User: How does a binder grip a patch that mixes charged side chains, a little hydrophobic surface and glycines that offer mostly backbone? That is the problem posed by this site on an NAD(P)-binding oxidoreductase from Actinomycetes.

Target: MILAIRSMDAAKEAGVDRYVMVSYLRARAGHGVATDDPFYPYIESKKAADEHLRGSGLDYTILAPDVLSLDEPTGRIDRVIVPADRTTVPRADVAAVAAAVLTDPTTIGRTIGFRAGGTPIAEAIHG

Starting nanobody: EVQLVESGGGVVQPGGSLRLSCVASRIPSIRRTNAWYRQTPGNQRDWLATITGRGRTFYADSVKGRFTVSRDNAKNTVYLQMNSLRPEDTALYYCRDRTYDYWGQGTLVTVSS

Structure prediction before any mutation:
């Protein structure tokens, strides 16, 4: 959390306009994770970083994949709101999404939740 | 509750101009990314233009050079200036706040001789 906030502040001071951050699909308000759950600090840290970025004035995109996997990339995702069951997405596809959002202005100012799926990345993120 | 209200639609001849307005209420005072879309019956909403929180603007190729998006933060209003209108620009026009992901109700633009 503190390191992510410092990075956003440094980007602002350097005059960087475009900022892409990898968050987590399930790190949102009303996430339902109990305060004594071992993942609570991680979830709250991601949630806080997301909120800081939204208020920063940067031209941001928040990528919110579900659980990262080591599977081979497919180049295809599904956009999702938080599904009940945990899903996965290859980490190399998350990297491909990060590259793709840099060339699509419709992705600016958004949080994009996603998992492994059947839609080509460029099509899934556009809109 | 947050509301976006579009206005300024109407009937105009080919080659004419219109300015659409999108007034926002009850949105936090932070700078926002806003966008304009249009929709014809039976089709998905097509992205037209974005104005970012930093004020940068981006346009779909179909409207670049003819449409201009701008914002007045003091009035919480986003504008779409549409020039050199063509019959294929006939559509329901929507504004959208990308930060909170709200849509307006739409305003109809008809380009017809």
């Amino acid at each position: 959390m503190i390191l992510a906030i410092r990075s956003m502040d440094a980007a602002k001071e350097a005059g960087v306009d475009r900022y892409v951050m990898v968050s987590y699909l399930r790190a949102r308000a009303g996430h339902g994770v109990a305060t004594d759950d071992p993942f609570y600090p991680y979830i709250e840290s991601k949630k806080a970083a997301d909120e800081h970025l939204r208020g920063s004035g940067l031209d941001y995109t928040i990528l919110a994949p579900d659980v990262l996997s080591l599977d081979e990339p497919t180049g295809r995702i599904d956009r999702v709101i938080v599904p009940a069951d945990r899903t996965t997405v290859p980490r190399a596809d998350v990297a491909a999404v990060a590259a793709a959002v840099l060339t699509d202005p419709t992705t600016i100012g958004r949080t994009i939740g996603f998992r492994a799926g059947g839609t080509p990345i460029a099509e899934a993120i556009h809109g | 509750e947050v509301q976006l209200v579009e206005s300024g639609g109407g009937v105009v001849q080919p080659g004419g101009s219109l300015r659409l307005s999108c007034v926002a209420s009850r949105i936090p005072s932070i700078r926002r990314t806003n966008a304009w879309y249009r929709q014809t019956p039976g089709n998905q909403r097509d992205w037209l233009a974005t104005i970012t929180g930093r004020g940068r603007t981006f346009y779909a190729d179909s409207v670049k050079g003819r449409f201009t998006v701008s914002r007045d933060n003091a009035k919480n209003t986003v504008y779409l200036q549409m020039n050199s209108l063509r019959p294929e620009d006939t559509a329901l026009y929507y504004c959208r706040d990308r930060t909170y992901d709200y849509w307006g109700q739409g305003t109809l633009v008809t380009v017809s001789s």

Model: Every structure and binding change here is a computed prediction, not a measurement. Numbering runs sequentially along each chain, with no antibody scheme.

The nanobody starts with all three binding loops engaged. In CDR1, Thr33 rests on target Ile108 and Gly109. In CDR2, Thr52, Arg54 and Arg56 meet target Asp17 and Asp59 between them, while Phe58 covers target Pro105 and Ile108. In CDR3, Arg98 hydrogen-bonds to the target's backbone.

User: Assume the first step introduces I30Y/R31P/F58L. Is binding predicted to drop?

Model: Yes, it's predicted to drop sharply. In CDR1, Ile30 only grazes the target and Arg31 has no steady partner, while Phe58 supplies hydrophobic packing. The variant has no reliable pose, so contacts cannot explain the loss. The start remains the running best.

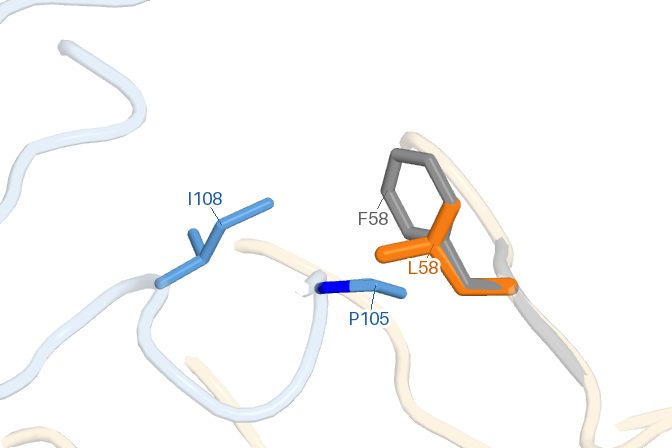
F58L laid onto the earlier pose beside target Pro105 and Ile108, with the old side chain gray, the new one orange and target residues blue. Here and below, any dashes link polar atoms that lie close in one sampled model; the discussion ignores those that don't recur across predictions.

User: Tell me plainly whether T33V/R54K/R98N helps or harms binding.

Model: It helps predicted binding and becomes the running best. Val33 keeps threonine's packing, and Lys54 keeps the salt bridge to target Asp17 while releasing target Asp59. Asn98 trades arginine's hydrogen bonds to the backbone of target Thr106 and Gly127 for one to that of Ile108. It also removes a positive charge beside target Arg110, which plausibly eases repulsion, though no edit is isolated.

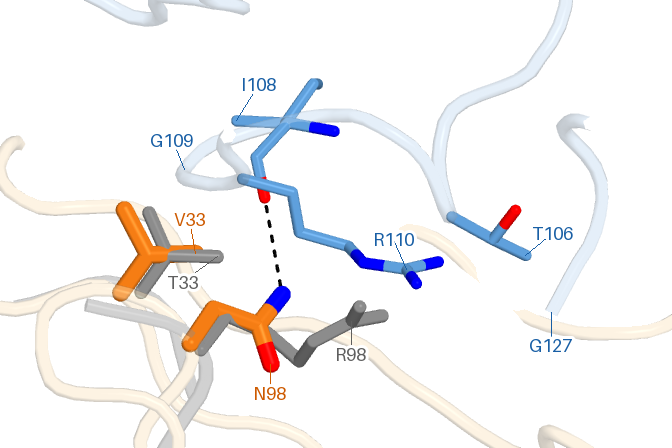
R98N and T33V with target Thr106, Ile108, Gly109, Arg110 and Gly127.

User: Would T50A/N98K bind more weakly than the running best, or more strongly?

Model: Much more weakly, by prediction, so it is dropped. Ala50 in CDR2 loses a faint touch on target Pro105. Lys98 still bonds to the target's backbone, but restores positive charge near target Arg110, a possible cost.

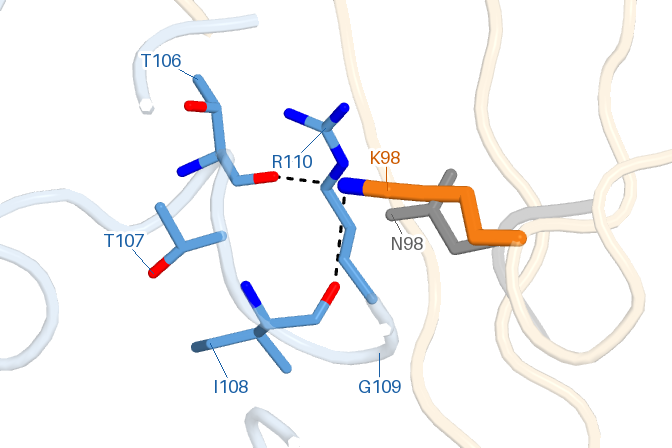
N98K with target Thr106 through Arg110.

User: Does V33F/F58Y/T99I strengthen the binder's hold?

Model: No, modelled binding gets far weaker. Phe33 extends its packing to target Asp59 and Tyr60, Tyr58 adds a hydrogen bond to that aspartate, and CDR3 position 99 stays marginal. Binder Thr52 loses target Ile108, but the contacts don't readily explain so large a drop.

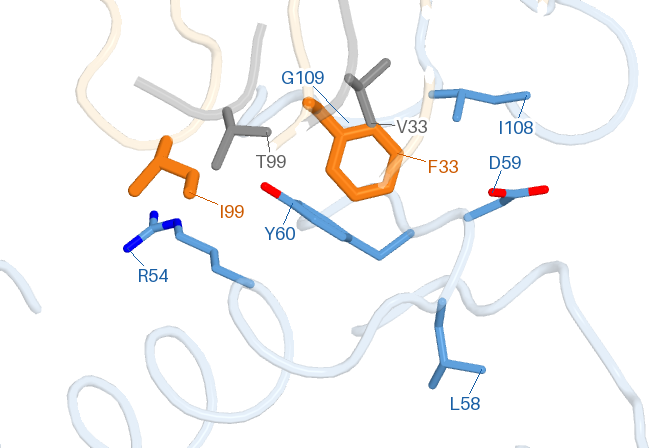
V33F and T99I with target Arg54, Asp59, Tyr60, Ile108 and Gly109.

User: Suppose F58L/R96V goes in. Is binding expected to fall?

Model: No, it's expected to rise, and both edits carry forward. Leu58 gives up most of phenylalanine's packing. Val96 in CDR3 removes another positive charge near target Arg110, which now forms a hydrogen bond with binder Asn98 and a salt bridge with binder Asp101. Better charge pairing may outweigh the lost packing.

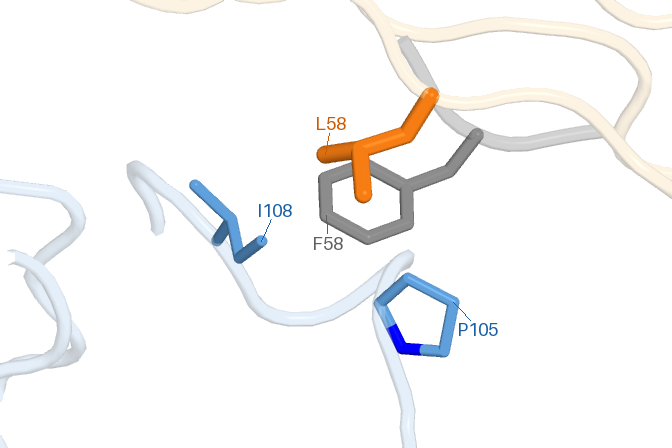
F58L with target Pro105 and Ile108.

User: Does R56K/N98D/D101E help or harm?

Model: It harms predicted binding greatly. Lys56 retains the salt bridge to target Asp59, but the pose shifts. Asp98 pairs with target Arg54 and leaves target Ile108, while Glu101 in CDR3 loses the bridge to target Arg110. The new acid may draw the loop away from its former partners.

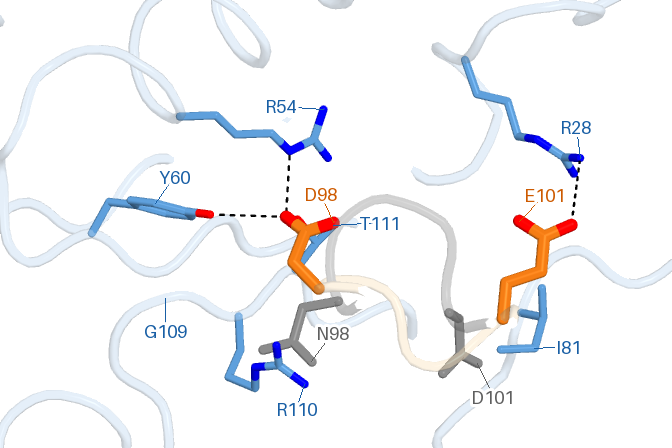
N98D and D101E with target Arg54, Tyr60, Ile81, Arg110 and Thr111, the old binder laid onto the new pose.

User: Would R31P/V33T bind more weakly or more strongly?

Model: Probably neither; predicted binding is roughly equal, so the running best stands. Pro31 still leans on target Gly55, but lacks arginine's hydrogen bond there and its contact with target Gly57. Thr33 packs like the similarly shaped valine.

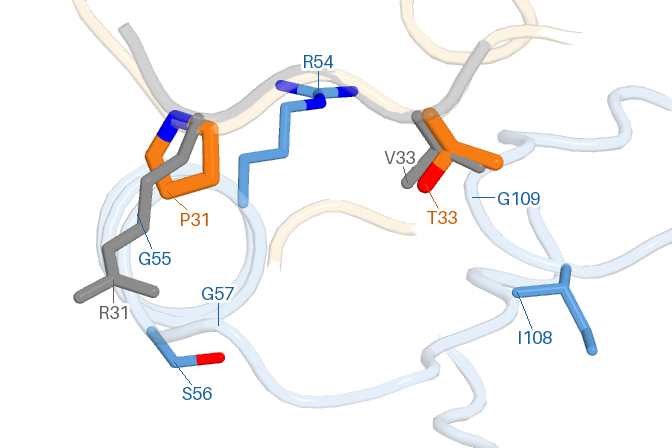
R31P and V33T with target Gly55, Gly57, Ile108 and Gly109.

User: Does R31F/T50P/T52S tighten the grip?

Model: No, computed binding is far weaker. Beforehand, Arg31 bonds to target Gly55 and Thr52 rests on target Asp59; afterwards, no pose is dependable. Proline might distort the strand at binder position 50, but that is conjecture.

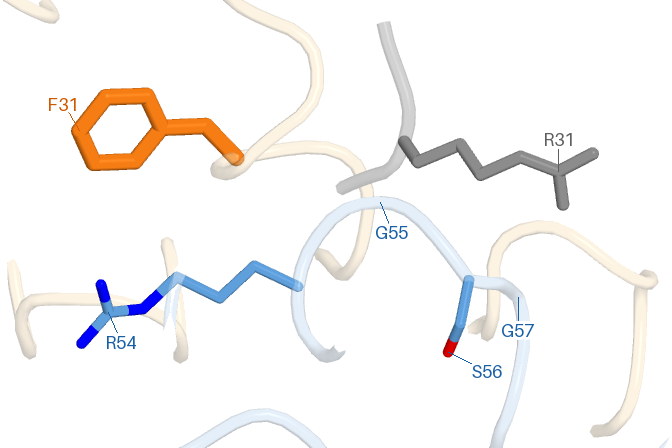
R31F laid onto the earlier pose beside target Arg54 through Gly57.

User: Assume this step brings K54S/T99N. Is a drop predicted?

Model: Yes, a large one. Serine cannot reproduce Lys54's salt bridge to target Asp17. Thr99 makes a backbone-to-backbone hydrogen bond with target Gly109, and without a trustworthy pose it is unclear whether asparagine keeps it.

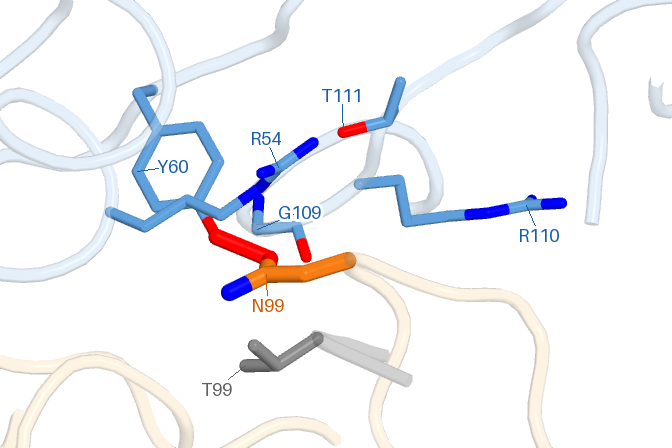
T99N with target Arg54, Tyr60, Gly109, Arg110 and Thr111.

User: Plainly, is T52I/K54T helpful or harmful?

Model: Very harmful, in the prediction. Ile52 leaves target Asp59, and Thr54 keeps contact with target Gly57 but loses the bridge to Asp17. A greasier, less positive CDR2 probably suits these acids poorly.

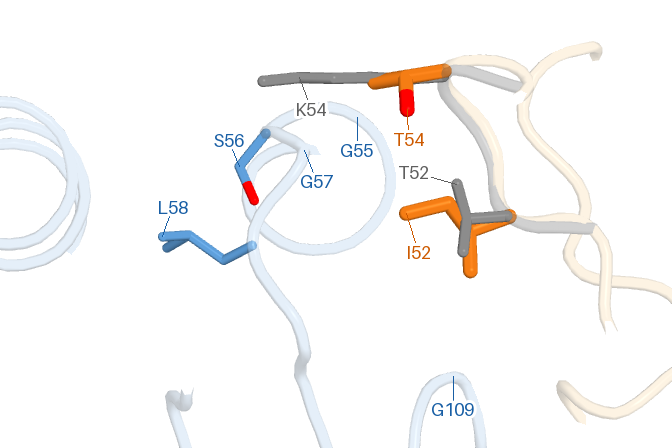
K54T and T52I with target Gly55 through Leu58, the old binder laid onto the new pose.

User: Would T50Y/K54T be weaker than the running best, or stronger?

Model: Far weaker is the prediction. Lys54's charge disappears again, and a bulky ring replaces Thr50, which only brushes target Pro105. The variant cannot be placed reliably, so the cause stays open.

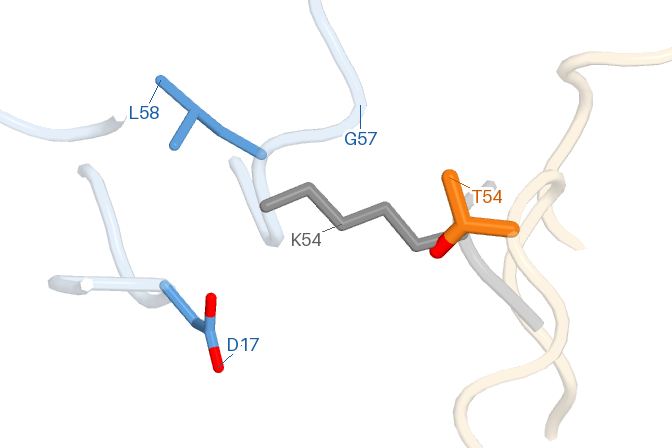
K54T laid onto the earlier pose beside target Asp17, Gly57 and Leu58.

User: Does R31P/G53A strengthen the hold?

Model: Yes, it strengthens predicted binding and becomes the running best. Pro31 again keeps only the packing on target Gly55. In CDR2, Gly53 has no steady partner, whereas Ala53 settles against target Gly57, where a methyl group can approach the backbone closely. The level result for R31P/V33T points toward alanine as the contributor, without proving it.

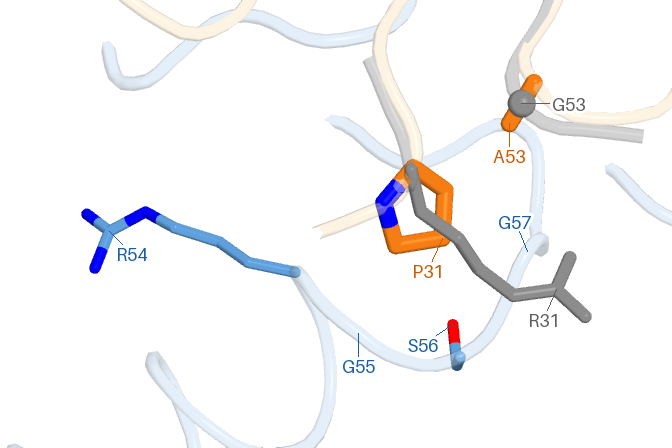
R31P and G53A with target Arg54 through Gly57.

User: If T52Y/L58I/N98W is introduced, is binding predicted to fall?

Model: Yes, it's predicted to fall steeply, in a different pose. Tyr52 moves from target Asp59 to Thr106, which binder Ile58 also meets. Trp98 lies against target Arg110 but lacks asparagine's hydrogen bonds to it and to target Ile108. The larger rings may not fit the earlier arrangement.

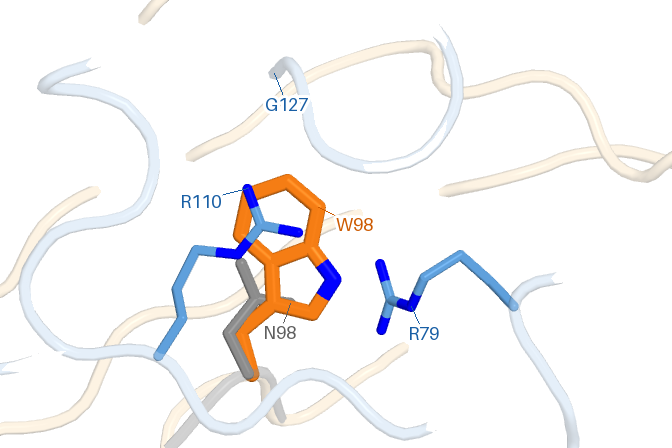
N98W with target Arg79, Arg110 and Gly127, the old binder laid onto the new pose.

User: Tell me whether I30G/T99M helps or harms.

Model: Neither, really; computed binding stays level, and the edits are not kept. Gly30 loses only a glancing contact. Met99 adds packing on target Arg54 and preserves the backbone bond to target Gly109, which may matter more than the side chain.

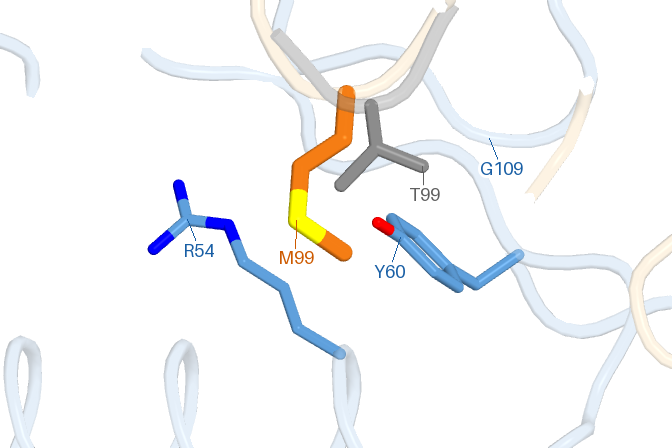
T99M with target Arg54, Tyr60 and Gly109.

User: Would P31W/V33L come out weaker or stronger?

Model: Much weaker, as modelled. The pose shifts, and neither new residue finds a steady partner, giving up the packing on target Gly55, Ile108 and Gly109. These close approaches to backbone may leave little room for either replacement.

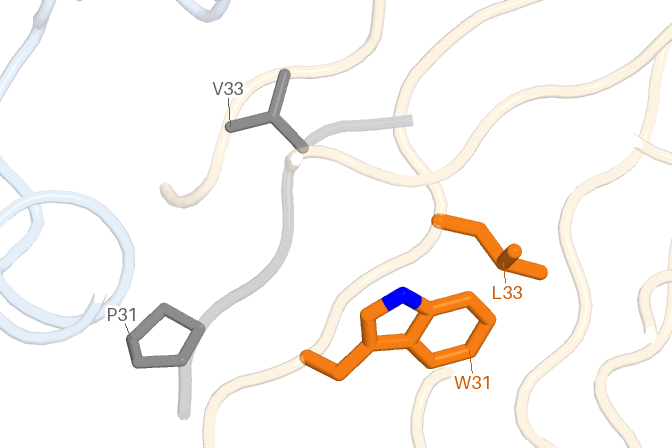
V33L and P31W, with the old binder laid onto the new pose and no target residue close enough to draw.

User: Does A53L/R56P improve the grip?

Model: No, predicted binding weakens greatly. Leu53 keeps target Gly57 and reaches target Tyr60, but Pro56 forfeits the salt bridge to target Asp59. Losing that charge pair is a likely cost, and proline may also constrain the loop.

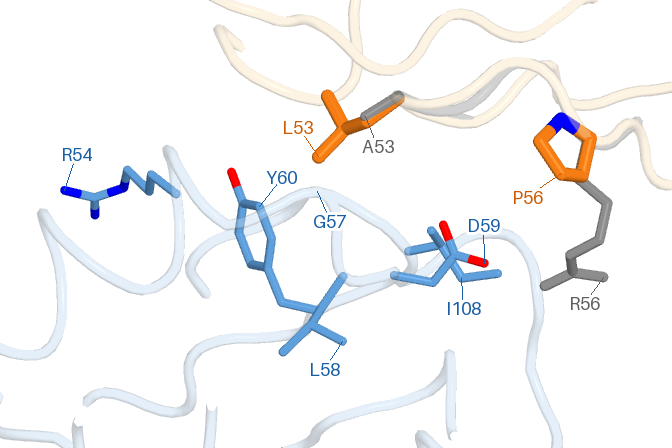
A53L and R56P with target Gly57, Asp59 and Tyr60.

User: Assume T50A/R56K/L58G is made. Is binding expected to drop?

Model: Yes, it's expected to drop a long way. Lys56 preserves the charge facing target Asp59, while the other edits trim side chains that only skim the target. With no credible pose, contacts offer no explanation.

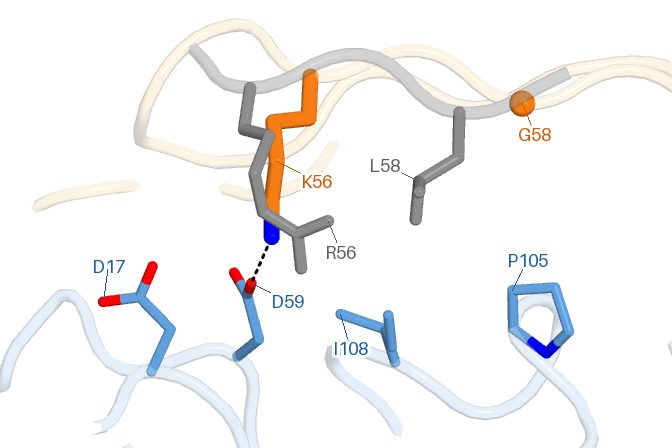
R56K and L58G laid onto the earlier pose beside target Asp17, Asp59, Pro105 and Ile108.

User: Does A53F/T99Y help binding or harm it?

Model: It harms modelled binding badly. Phe53 touches target Gly57 just as alanine does. Tyr99 meets target Arg54 but loses the backbone bond to target Gly109, and binder Asn98 also leaves that glycine. The added bulk may displace CDR3.

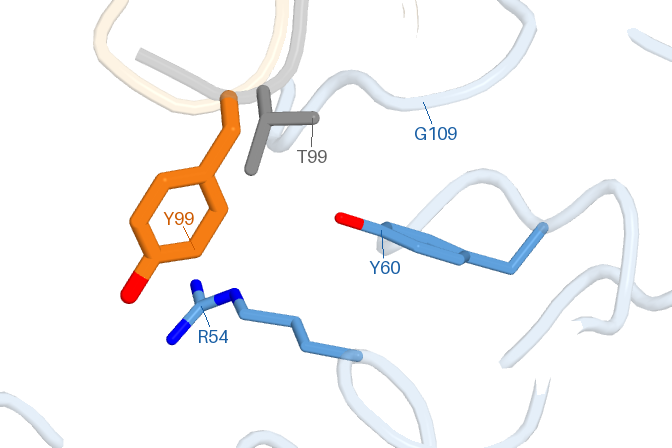
T99Y with target Arg54, Tyr60 and Gly109.

User: Which design is best overall?

Model: The one carrying R31P/T33V/G53A/R54K/F58L/R96V/R98N. It is predicted to bind far better than the start, with a confidently modelled interface.

Final sequence: EVQLVESGGGVVQPGGSLRLSCVASRIPSIPRVNAWYRQTPGNQRDWLATITAKGRTLYADSVKGRFTVSRDNAKNTVYLQMNSLRPEDTALYYCVDNTYDYWGQGTLVTVSS

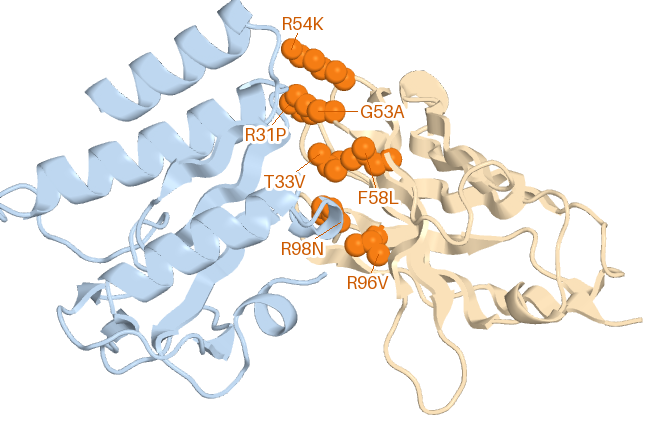
The final complex, with the target pale blue, the binder pale orange and side chains that differ from the start as orange spheres.

User: So what does this target want from a binder?

Model: The predictions favor polar and acidic partners around target Arg110: binder Asn98, Asp101 and framework Tyr37, with neutral Val96 nearby. They also favor hydrogen bonds to the backbone of target Ile108 and Gly109, from binder Asn98 and the main chain at position 99, where threonine or methionine serves.

CDR2 does best with positive charge facing the acids. Arg56 pairs with target Asp59, supported by Thr52. Every variant that removes the charge at binder position 54 fares poorly, although in the final model Lys54 only rests on target Gly57.

Compact side chains suit the target's glycines: Pro31, Ala53, and valine or threonine at binder position 33. Framework Trp47 covers target Pro105 and Thr106.

The predictions argue against positive charge beside target Arg110, bulky replacements at binder positions 33, 52 and 53, and new contacts gained at the expense of CDR3's bonds to target Ile108 and Gly109. Because the edits come in groups, each of these preferences is an inference.